# Mutating a nanobody against a Cronobacter RHS repeat protein

A glutamate lies among aromatic and aliphatic side chains on the strands of the target, an RHS repeat domain-containing protein from Cronobacter. The sequence shown may be just one domain of it.

Target: RLTARETAEHRTEYRHSTLSLEIRRASRAEWRQALLEEREPAWDAVLVFTRNAAGELVSEENHGGKFEYEYDALGNLSSTLCPDGRELATLR

Starting nanobody: QVQLVESGGGLVRTGGSLRLSCAASGSISSLNDMKWYRQAPGLQREWIATINSNGRTLYASSVEGRFTGSRENEETVYLYLNNLEPEDTAVYYCEVIDILNVDFYWGQGTQVTVSS

Structure prediction before any mutation:
């Protein structure tokens, strides 16, 4: 299971739980400084995915808002709640 | 390493149109979602459009009917901004979610300014 990745400029951490995945990114400089100071890095990007027990994506969230998804009994997407509060039925 | 470059922003009058583009460089899977956000001065970033891997689109109510997204290929999407209003003035950002590789990327944004 991937837990971290580094590039020349950034470090990304992957925090897994039973039904969710949180992806956090910081500059390498900030990550190293936080490590030296024994504190949480100031993450510049965060994305959280949450799935249901069937493995279907039920939400995704970042700084621009949260999407929530519902599925019918066949596993087809039946509803999307958008970050602006609008709910869209996916019927055809 | 994947990098996103938004382009196509500029200054236009009310009622004008622009085409924004978002291009990913580097290795990104064909199973990806591309999303557009914008951030006006002093406001939080807001979602405005999603273009999924097979080209299907969703829009925020504030822009539906005026903005149209399209996908050129796995690495490039466009956002057509029509009937622009001063309230559409913002920096427009693209986000790519690579579903297969379980990662995401943001670009630096492109400025859109709509004058009255």
């Amino acid at each position: 299971r991937l837990t971290a990745r580094e590039t020349a400029e950034h470090r990304t951490e992957y925090r897994h739980s039973t039904l969710s995945l949180e992806i956090r990114r910081a500059s390498r400089a900030e990550w190293r400084q936080a490590l030296l100071e024994e504190r949480e890095p100031a993450w510049d990007a965060v994305l959280v995915f949450t799935r249901n027990a069937a493995g279907e994506l039920v939400s995704e969230e970042n700084h621009g808002g949260k999407f929530e998804y519902e599925y019918d009994a066949l596993g087809n997407l039946s509803s999307t709640l958008c970050p602006d509060g609008r709910e869209l039925a996916t019927l055809r | 390493q994947v990098q996103l470059v938004e382009s196509g922003g500029g200054l236009v009058r009310t009622g004008g149109s622009l085409r924004l583009s978002c291009a990913a460089s580097g290795s990104i899977s064909s199973l990806n979602d591309m999303k557009w956000y914008r951030q006006a001065p002093g406001l939080q970033r807001e979602w405005i459009a999603t273009i999924n891997s097979n080209g299907r689109t969703l829009y925020a109510s504030s822009v539906e009917g005026r903005f149209t997204g399209s996908r050129e290929n796995e690495e490039t999407v466009y956002l057509y901004l029509n009937n622009l209003e001063p309230e559409d003035t913002a920096v427009y950002y693209c986000e790519v979610i690579d579903i297969l590789n379980v990662d995401f990327y943001w670009g630096q944004g492109t400025q859109v300014t709509v004058s009255s």

All structures and binding effects here come from computation, not measurement. Each variant is built on the incumbent, the best design so far, and compared with it. Numbering runs sequentially along each chain, not by an antibody scheme, and residues are the binder's unless marked as the target's.

## E95H

The starting design has no reliable pose, so the partners of Glu95 in CDR3 are unknown. What does histidine do here?

Prediction: The variant binds more weakly. It also lacks a settled pose, so contacts cannot explain the result.

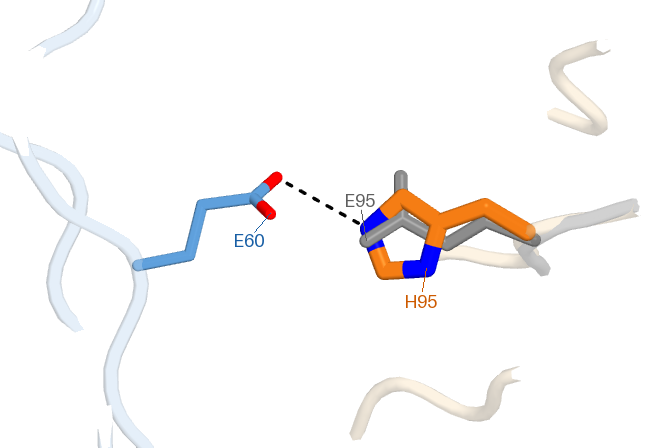
E95H near target Glu60, old binder laid onto the new pose, with the old side chain gray, the new orange and target residues blue. These views use one predicted model apiece and draw its polar contacts as dashes; a bond that most other predictions lack is treated as absent in the text.

## E95R and D103S

Neither Glu95 nor Asp103, both in CDR3, has assignable contacts. What if they become arginine and serine?

Prediction: Weaker binding is expected. The pose stays uncertain, and the two effects cannot be separated.

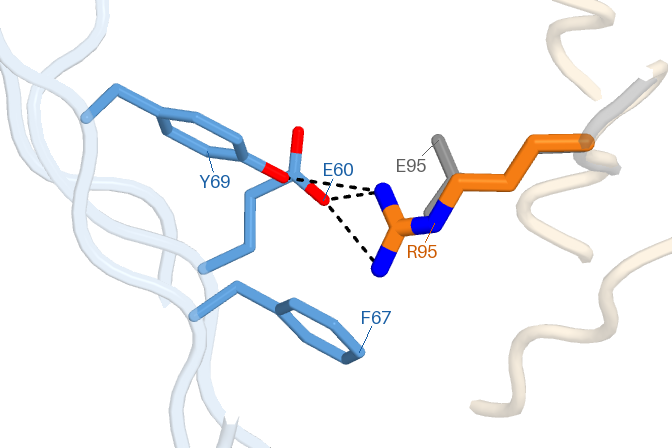
E95R with target Glu60, Phe67 and Tyr69, old binder laid onto the new pose.

## D103G

What happens when Asp103, still without known partners, gives way to glycine?

Prediction: This variant binds more weakly than the start. Glycine removes a charge and may loosen CDR3, but no dependable pose supports an explanation.

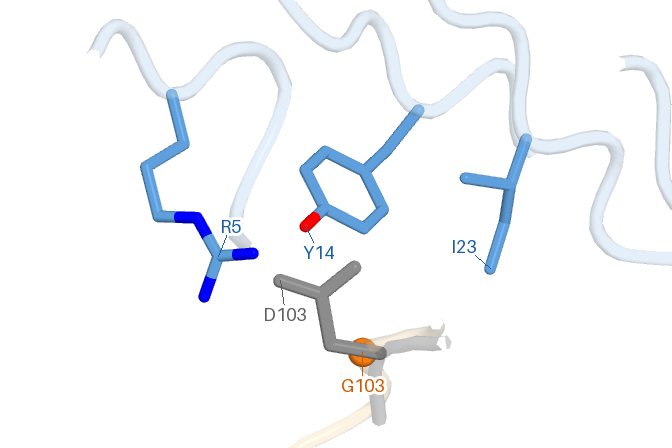
D103G with target Arg5, Tyr14 and Ile23.

## F104V

Phe104 in CDR3 has no defined contacts either. How does the smaller valine fare?

Prediction: It binds far more tightly, and F104V enters the incumbent. A clear pose emerges, with Val104 nestled against target Ile23, Leu47 and Phe49 and its backbone hydrogen-bonded to target Arg5. Valine probably fits a hydrophobic patch too cramped for phenylalanine.

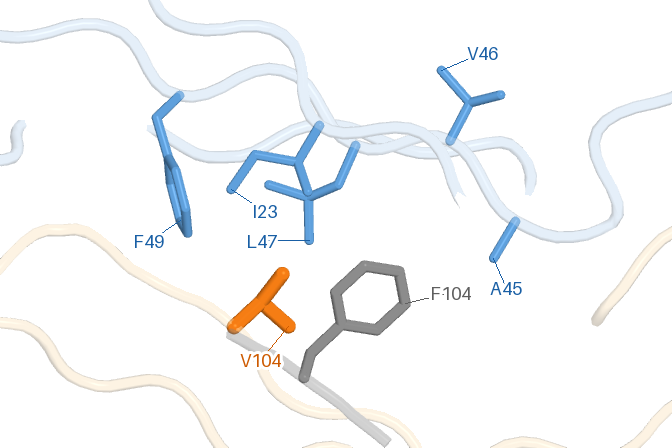
F104V with target Ile23, Leu47 and Phe49.

## K35L

Lys35 in CDR1 forms a salt bridge with target Glu60, lies against target Phe67 and hydrogen-bonds to target Tyr69. What does leucine do in its place?

Prediction: Binding is expected to be much weaker, and the pose becomes uncertain. Leucine offers hydrophobic surface but neither a charge nor a side-chain hydrogen bond, which likely explains the loss.

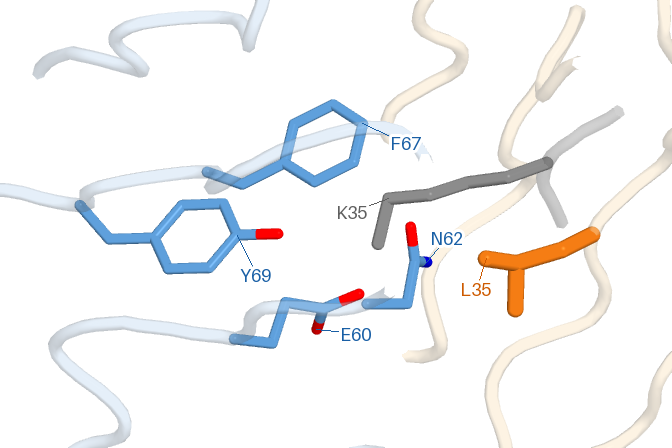
K35L with target Glu60, Phe67 and Tyr69.

## D103F

In the incumbent, Asp103 forms a salt bridge with target Arg5 and both hydrogen-bonds to and rests against target Tyr14. How does phenylalanine compare?

Prediction: The variant binds far more weakly. The ring contacts target Leu2, Arg5 and Tyr14, but aspartate's polar bonds are gone. So are the hydrogen bonds from Val104, Gly107 and Gln108 to target Arg5, Arg25 and Glu9, respectively, suggesting that this whole stretch shifts.

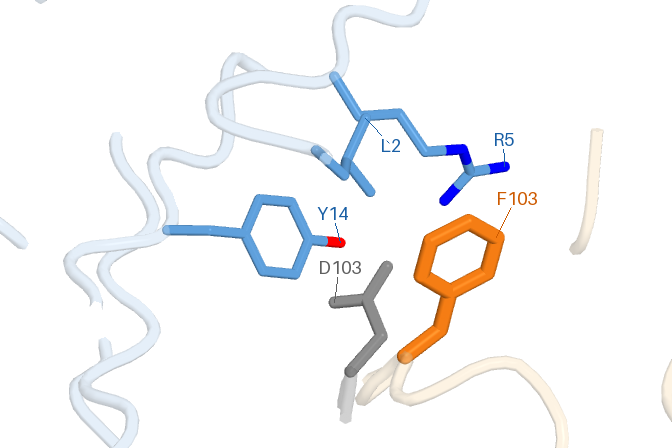
D103F with target Leu2, Arg5 and Tyr14, old binder laid onto the new pose.

## T50P

Thr50 in CDR2 only grazes target Phe67 and Leu88. What follows if it becomes proline?

Prediction: Modelled binding weakens sharply. Proline sits more closely against both residues, yet Asp103 loses target Tyr14 and Val104 loses its backbone bond to target Arg5. Proline's constrained backbone may distort the binder enough to disturb distant contacts.

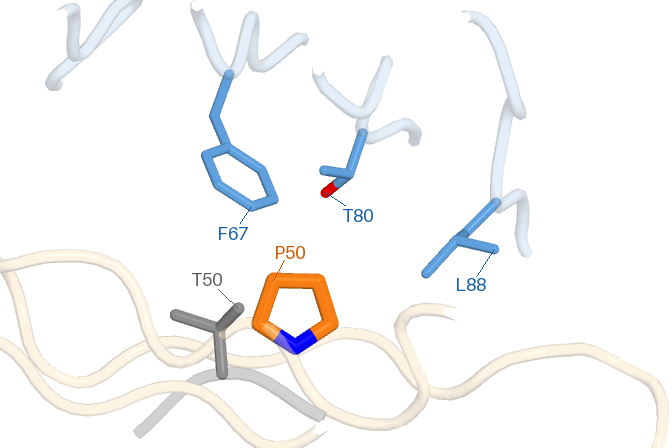
T50P with target Phe67, Thr80 and Leu88, old binder laid onto the new pose.

## R56K

Arg56 in CDR2 hydrogen-bonds to the backbone of target Ala89. How does lysine, with the same charge, perform?

Prediction: It binds more weakly. Lys56 finds no lasting partner, and Gln108 loses its bond to target Glu9, although Tyr37 gains contact with target Gly64. Arginine's reach and hydrogen-bonding geometry seem to matter beyond its charge.

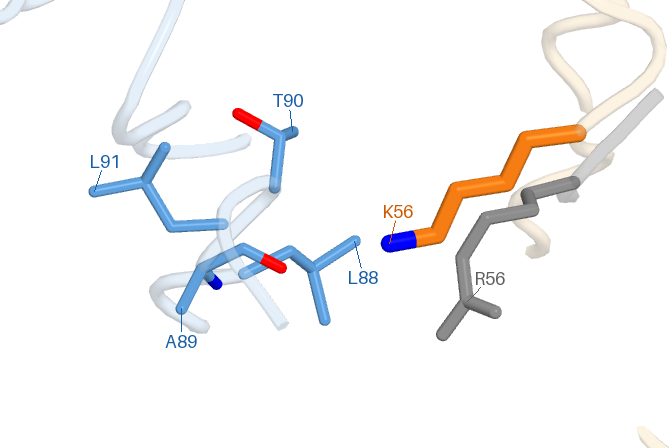
R56K with target Leu88, Ala89 and Thr90.

## D33L and N52L

Asp33 in CDR1 brushes target Tyr69 and Thr80, while Asn52 in CDR2 rests on target Leu88. What if both become leucine?

Prediction: The pair binds much more weakly, with no trustworthy pose. These positions may need polar groups, but this variant cannot show which mutation is responsible.

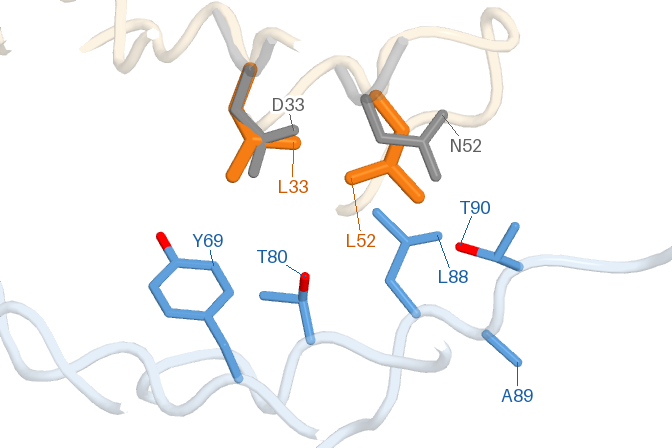
D33L and N52L with target Tyr69, Thr80 and Leu88, variant laid onto the earlier design's pose.

## K35V

Lys35 reaches target Glu60, Phe67 and Tyr69. What is the effect of a short, branched valine?

Prediction: Far weaker binding is computed, and the pose is unresolved. As with leucine, the probable cause is loss of the charged amine that serves both target Glu60 and target Tyr69.

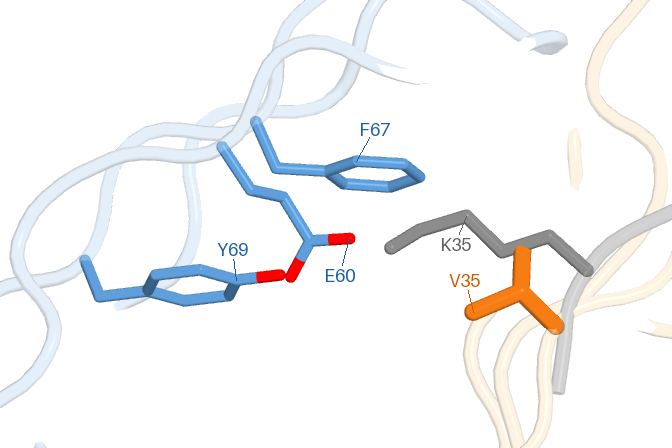
K35V with target Glu60, Phe67 and Tyr69.

## T50D and N52R

Thr50 lightly touches target Phe67 and Leu88, and Asn52 leans on that same leucine. What comes of placing aspartate at 50 and arginine at 52?

Prediction: The variant binds far more weakly and cannot be placed reliably. Charges may be poorly tolerated beside these hydrophobic residues, though neither mutation is tested alone.

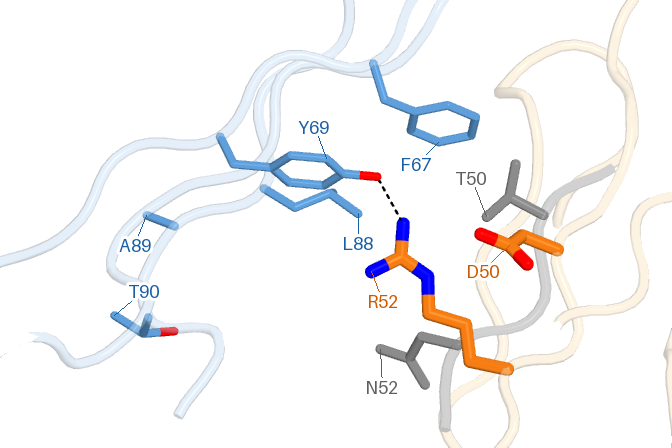
T50D and N52R with target Phe67, Leu88 and Ala89.

## D103W

Asp103 engages target Arg5 and Tyr14. How does tryptophan, the largest side chain, do between them?

Prediction: Expected affinity falls steeply, and no clear pose remains. Tryptophan can stack with arginine or tyrosine in principle, but like phenylalanine it apparently cannot replace the carboxylate here.

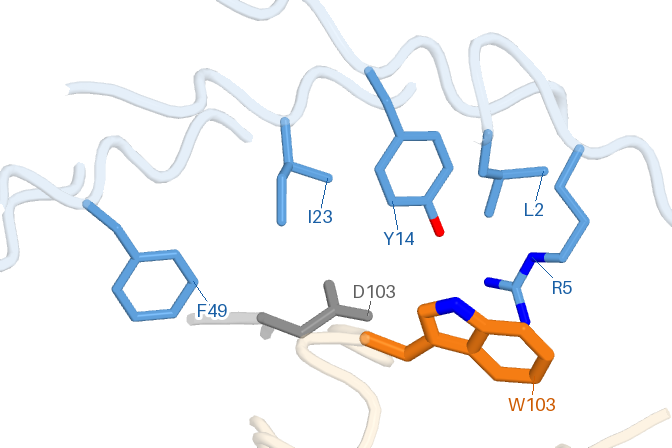
D103W with target Leu2, Arg5 and Tyr14.

## N52L

Asn52 sits against target Leu88. What does leucine do here when Asp33 is left alone?

Prediction: Binding is much weaker, with an uncertain pose. N52L alone is thus enough for a large predicted loss, leaving the effect of D33L unknown. Asparagine's amide may suit the exposed target backbone nearby better than a hydrocarbon does.

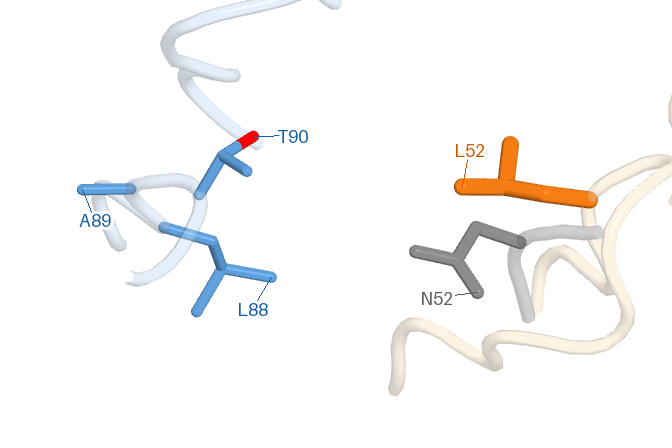
N52L with target Leu88, Ala89 and Thr90.

## D33L and V104F

Asp33 skims target Tyr69 and Thr80. Val104 contacts target Ile23, Leu47 and Phe49, and its backbone bonds to target Arg5. What if leucine at 33 accompanies a return to phenylalanine at 104?

Prediction: This combination binds far more weakly and has no settled pose. That fits the starting design's behavior with Phe104, although D33L may contribute.

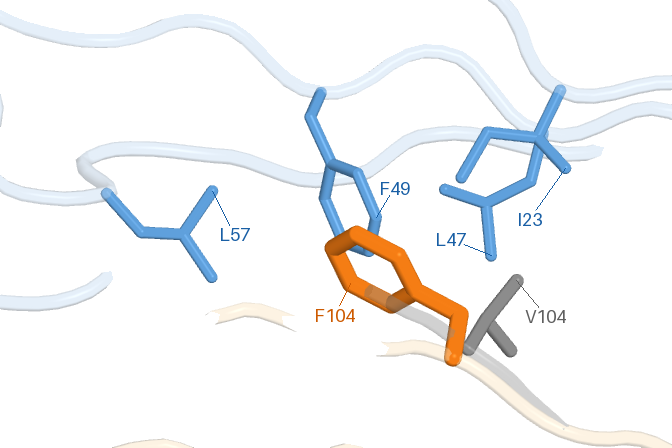
V104F with target Ile23, Leu47 and Phe49, variant laid onto the earlier design's pose.

## D103P

Asp103 pairs its charge with target Arg5 and hydrogen-bonds to target Tyr14. How does a rigid proline fare?

Prediction: A large drop in binding is computed, and the pose is undefined. Proline may bend CDR3, but every replacement tried here removes the negative charge, the simplest shared explanation.

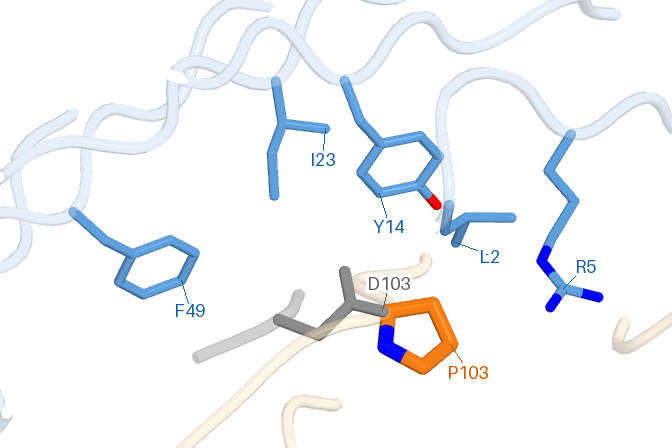
D103P with target Arg5, Tyr14 and Ile23.

## V104I

Val104 occupies the patch formed by target Ile23, Leu47 and Phe49, with a backbone bond to target Arg5. What does isoleucine's extra carbon do?

Prediction: The variant binds much more weakly and loses its defined pose. Together with the phenylalanine results, this suggests a strict size limit that even a conservative mutation can exceed.

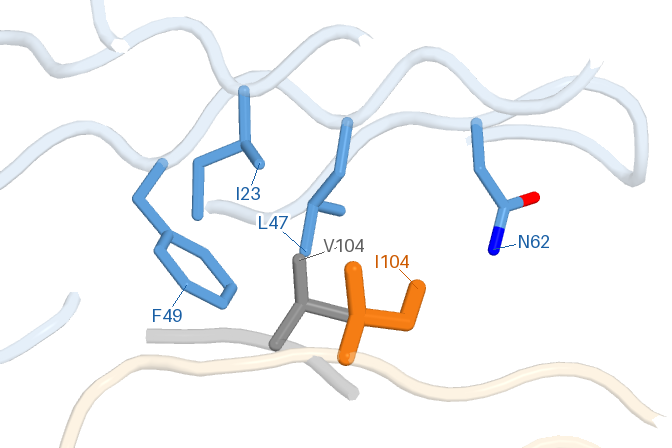
V104I with target Ile23, Leu47 and Phe49.

## D33E

Asp33 makes only glancing contact with target Tyr69 and Thr80. What happens when it lengthens to glutamate?

Prediction: The variant binds more tightly, and D33E joins F104V in the incumbent. Tyr37 and Arg45 gain contact with target Gly64, and the Ser61 backbone bonds to target Asp84. However, Glu33 approaches the like charge of target Glu60, Lys35 loses its bond to target Tyr69, and Leu58 leaves target Cys82 and Arg86. The binder may settle differently, but these mixed contacts do not clearly explain the gain.

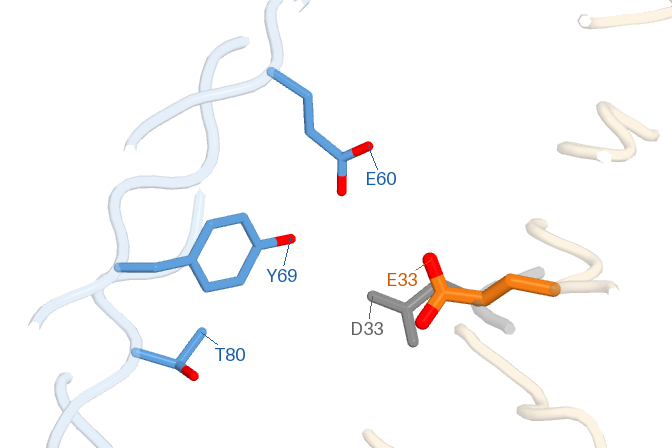
D33E with target Glu60, Tyr69 and Thr80.

## L58A and I97V

Leu58 in CDR2 touches target Leu88, and Ile97 in CDR3 touches target Leu47 and Phe49. What results from trimming them to alanine and valine?

Prediction: Tighter binding is expected, and both mutations are carried forward. Ala58 keeps target Leu88, and Val97 keeps target Phe49. Glu33 now rests against and hydrogen-bonds to target Thr80, clear of target Glu60, while Lys35 regains target Tyr69. The recently gained Arg45 and Ser61 contacts disappear. Less bulk may let the polar groups align better, but neither mutation can take the credit alone.

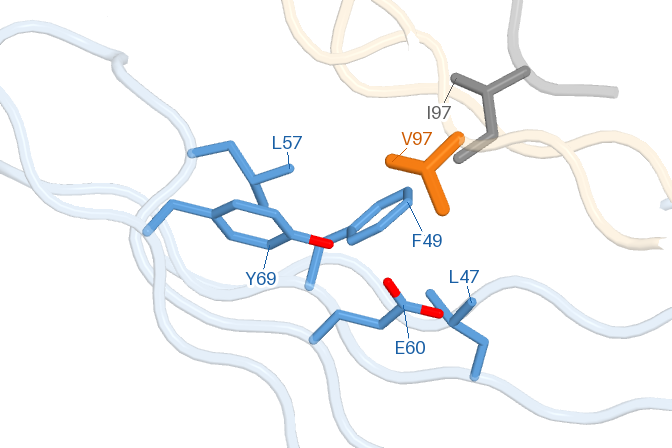
I97V with target Leu47, Phe49 and Glu60.

## T50V

Thr50 now lies against target Cys82 and Leu88. How does valine, similar in shape but lacking the hydroxyl, compare?

Prediction: Binding is about the same, so the incumbent keeps threonine. Val50 contacts target Phe67 instead, while Leu31 gains target Leu77 and Val97 gains target Glu60. The hydroxyl appears dispensable.

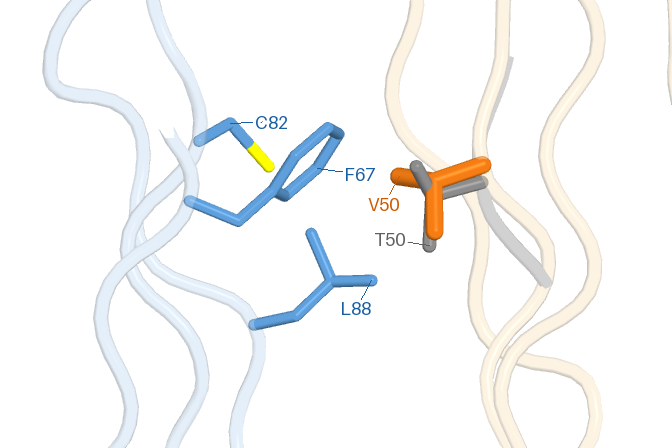
T50V with target Phe67, Cys82 and Leu88.

## The design with D33E, L58A, I97V and F104V

The best design overall carries these four mutations. It has a well-defined modelled interface and is predicted to bind far more tightly than the start.

Final nanobody: QVQLVESGGGLVRTGGSLRLSCAASGSISSLNEMKWYRQAPGLQREWIATINSNGRTAYASSVEGRFTGSRENEETVYLYLNNLEPEDTAVYYCEVVDILNVDVYWGQGTQVTVSS

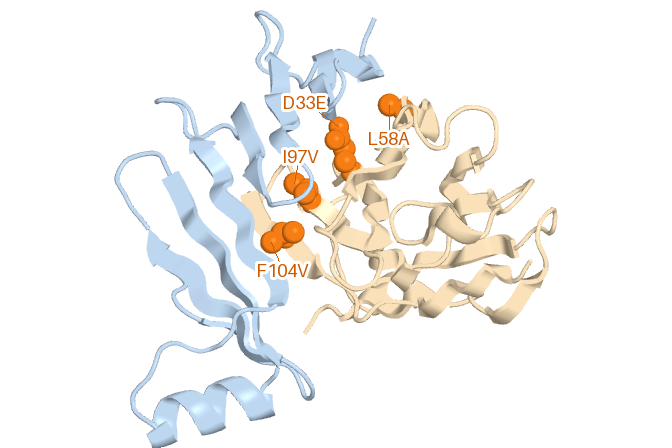
The final complex, target pale blue and binder pale orange, with side chains that differ from the start as orange spheres.

## What this target wants from a binder

In CDR3, the predictions favor a compact valine at 104 against target Ile23, Leu47 and Phe49, beside an aspartate at 103 for target Arg5 and Tyr14. Val97, Ile99, Val102 and framework Trp106 extend the hydrophobic contact.

In CDR1, they favor lysine at 35 to pair with target Glu60, and glutamate over aspartate at 33, where it reaches target Thr80 in the final model. Framework Tyr37 and Trp47 help cover target Phe67.

In CDR2, they favor Asn52 and Arg56, which hydrogen-bond to the backbone of target Ala89, and a small branched residue, threonine or valine, at 50. Ala58 and Val97 are supported only as a pair.

The predictions argue against larger side chains at 104, removing the charge at 35 or 103, leucine at 52, lysine at 56 and proline at 50. Overall, they favor modest hydrophobic side chains that fit closely, with the polar partnerships around them preserved.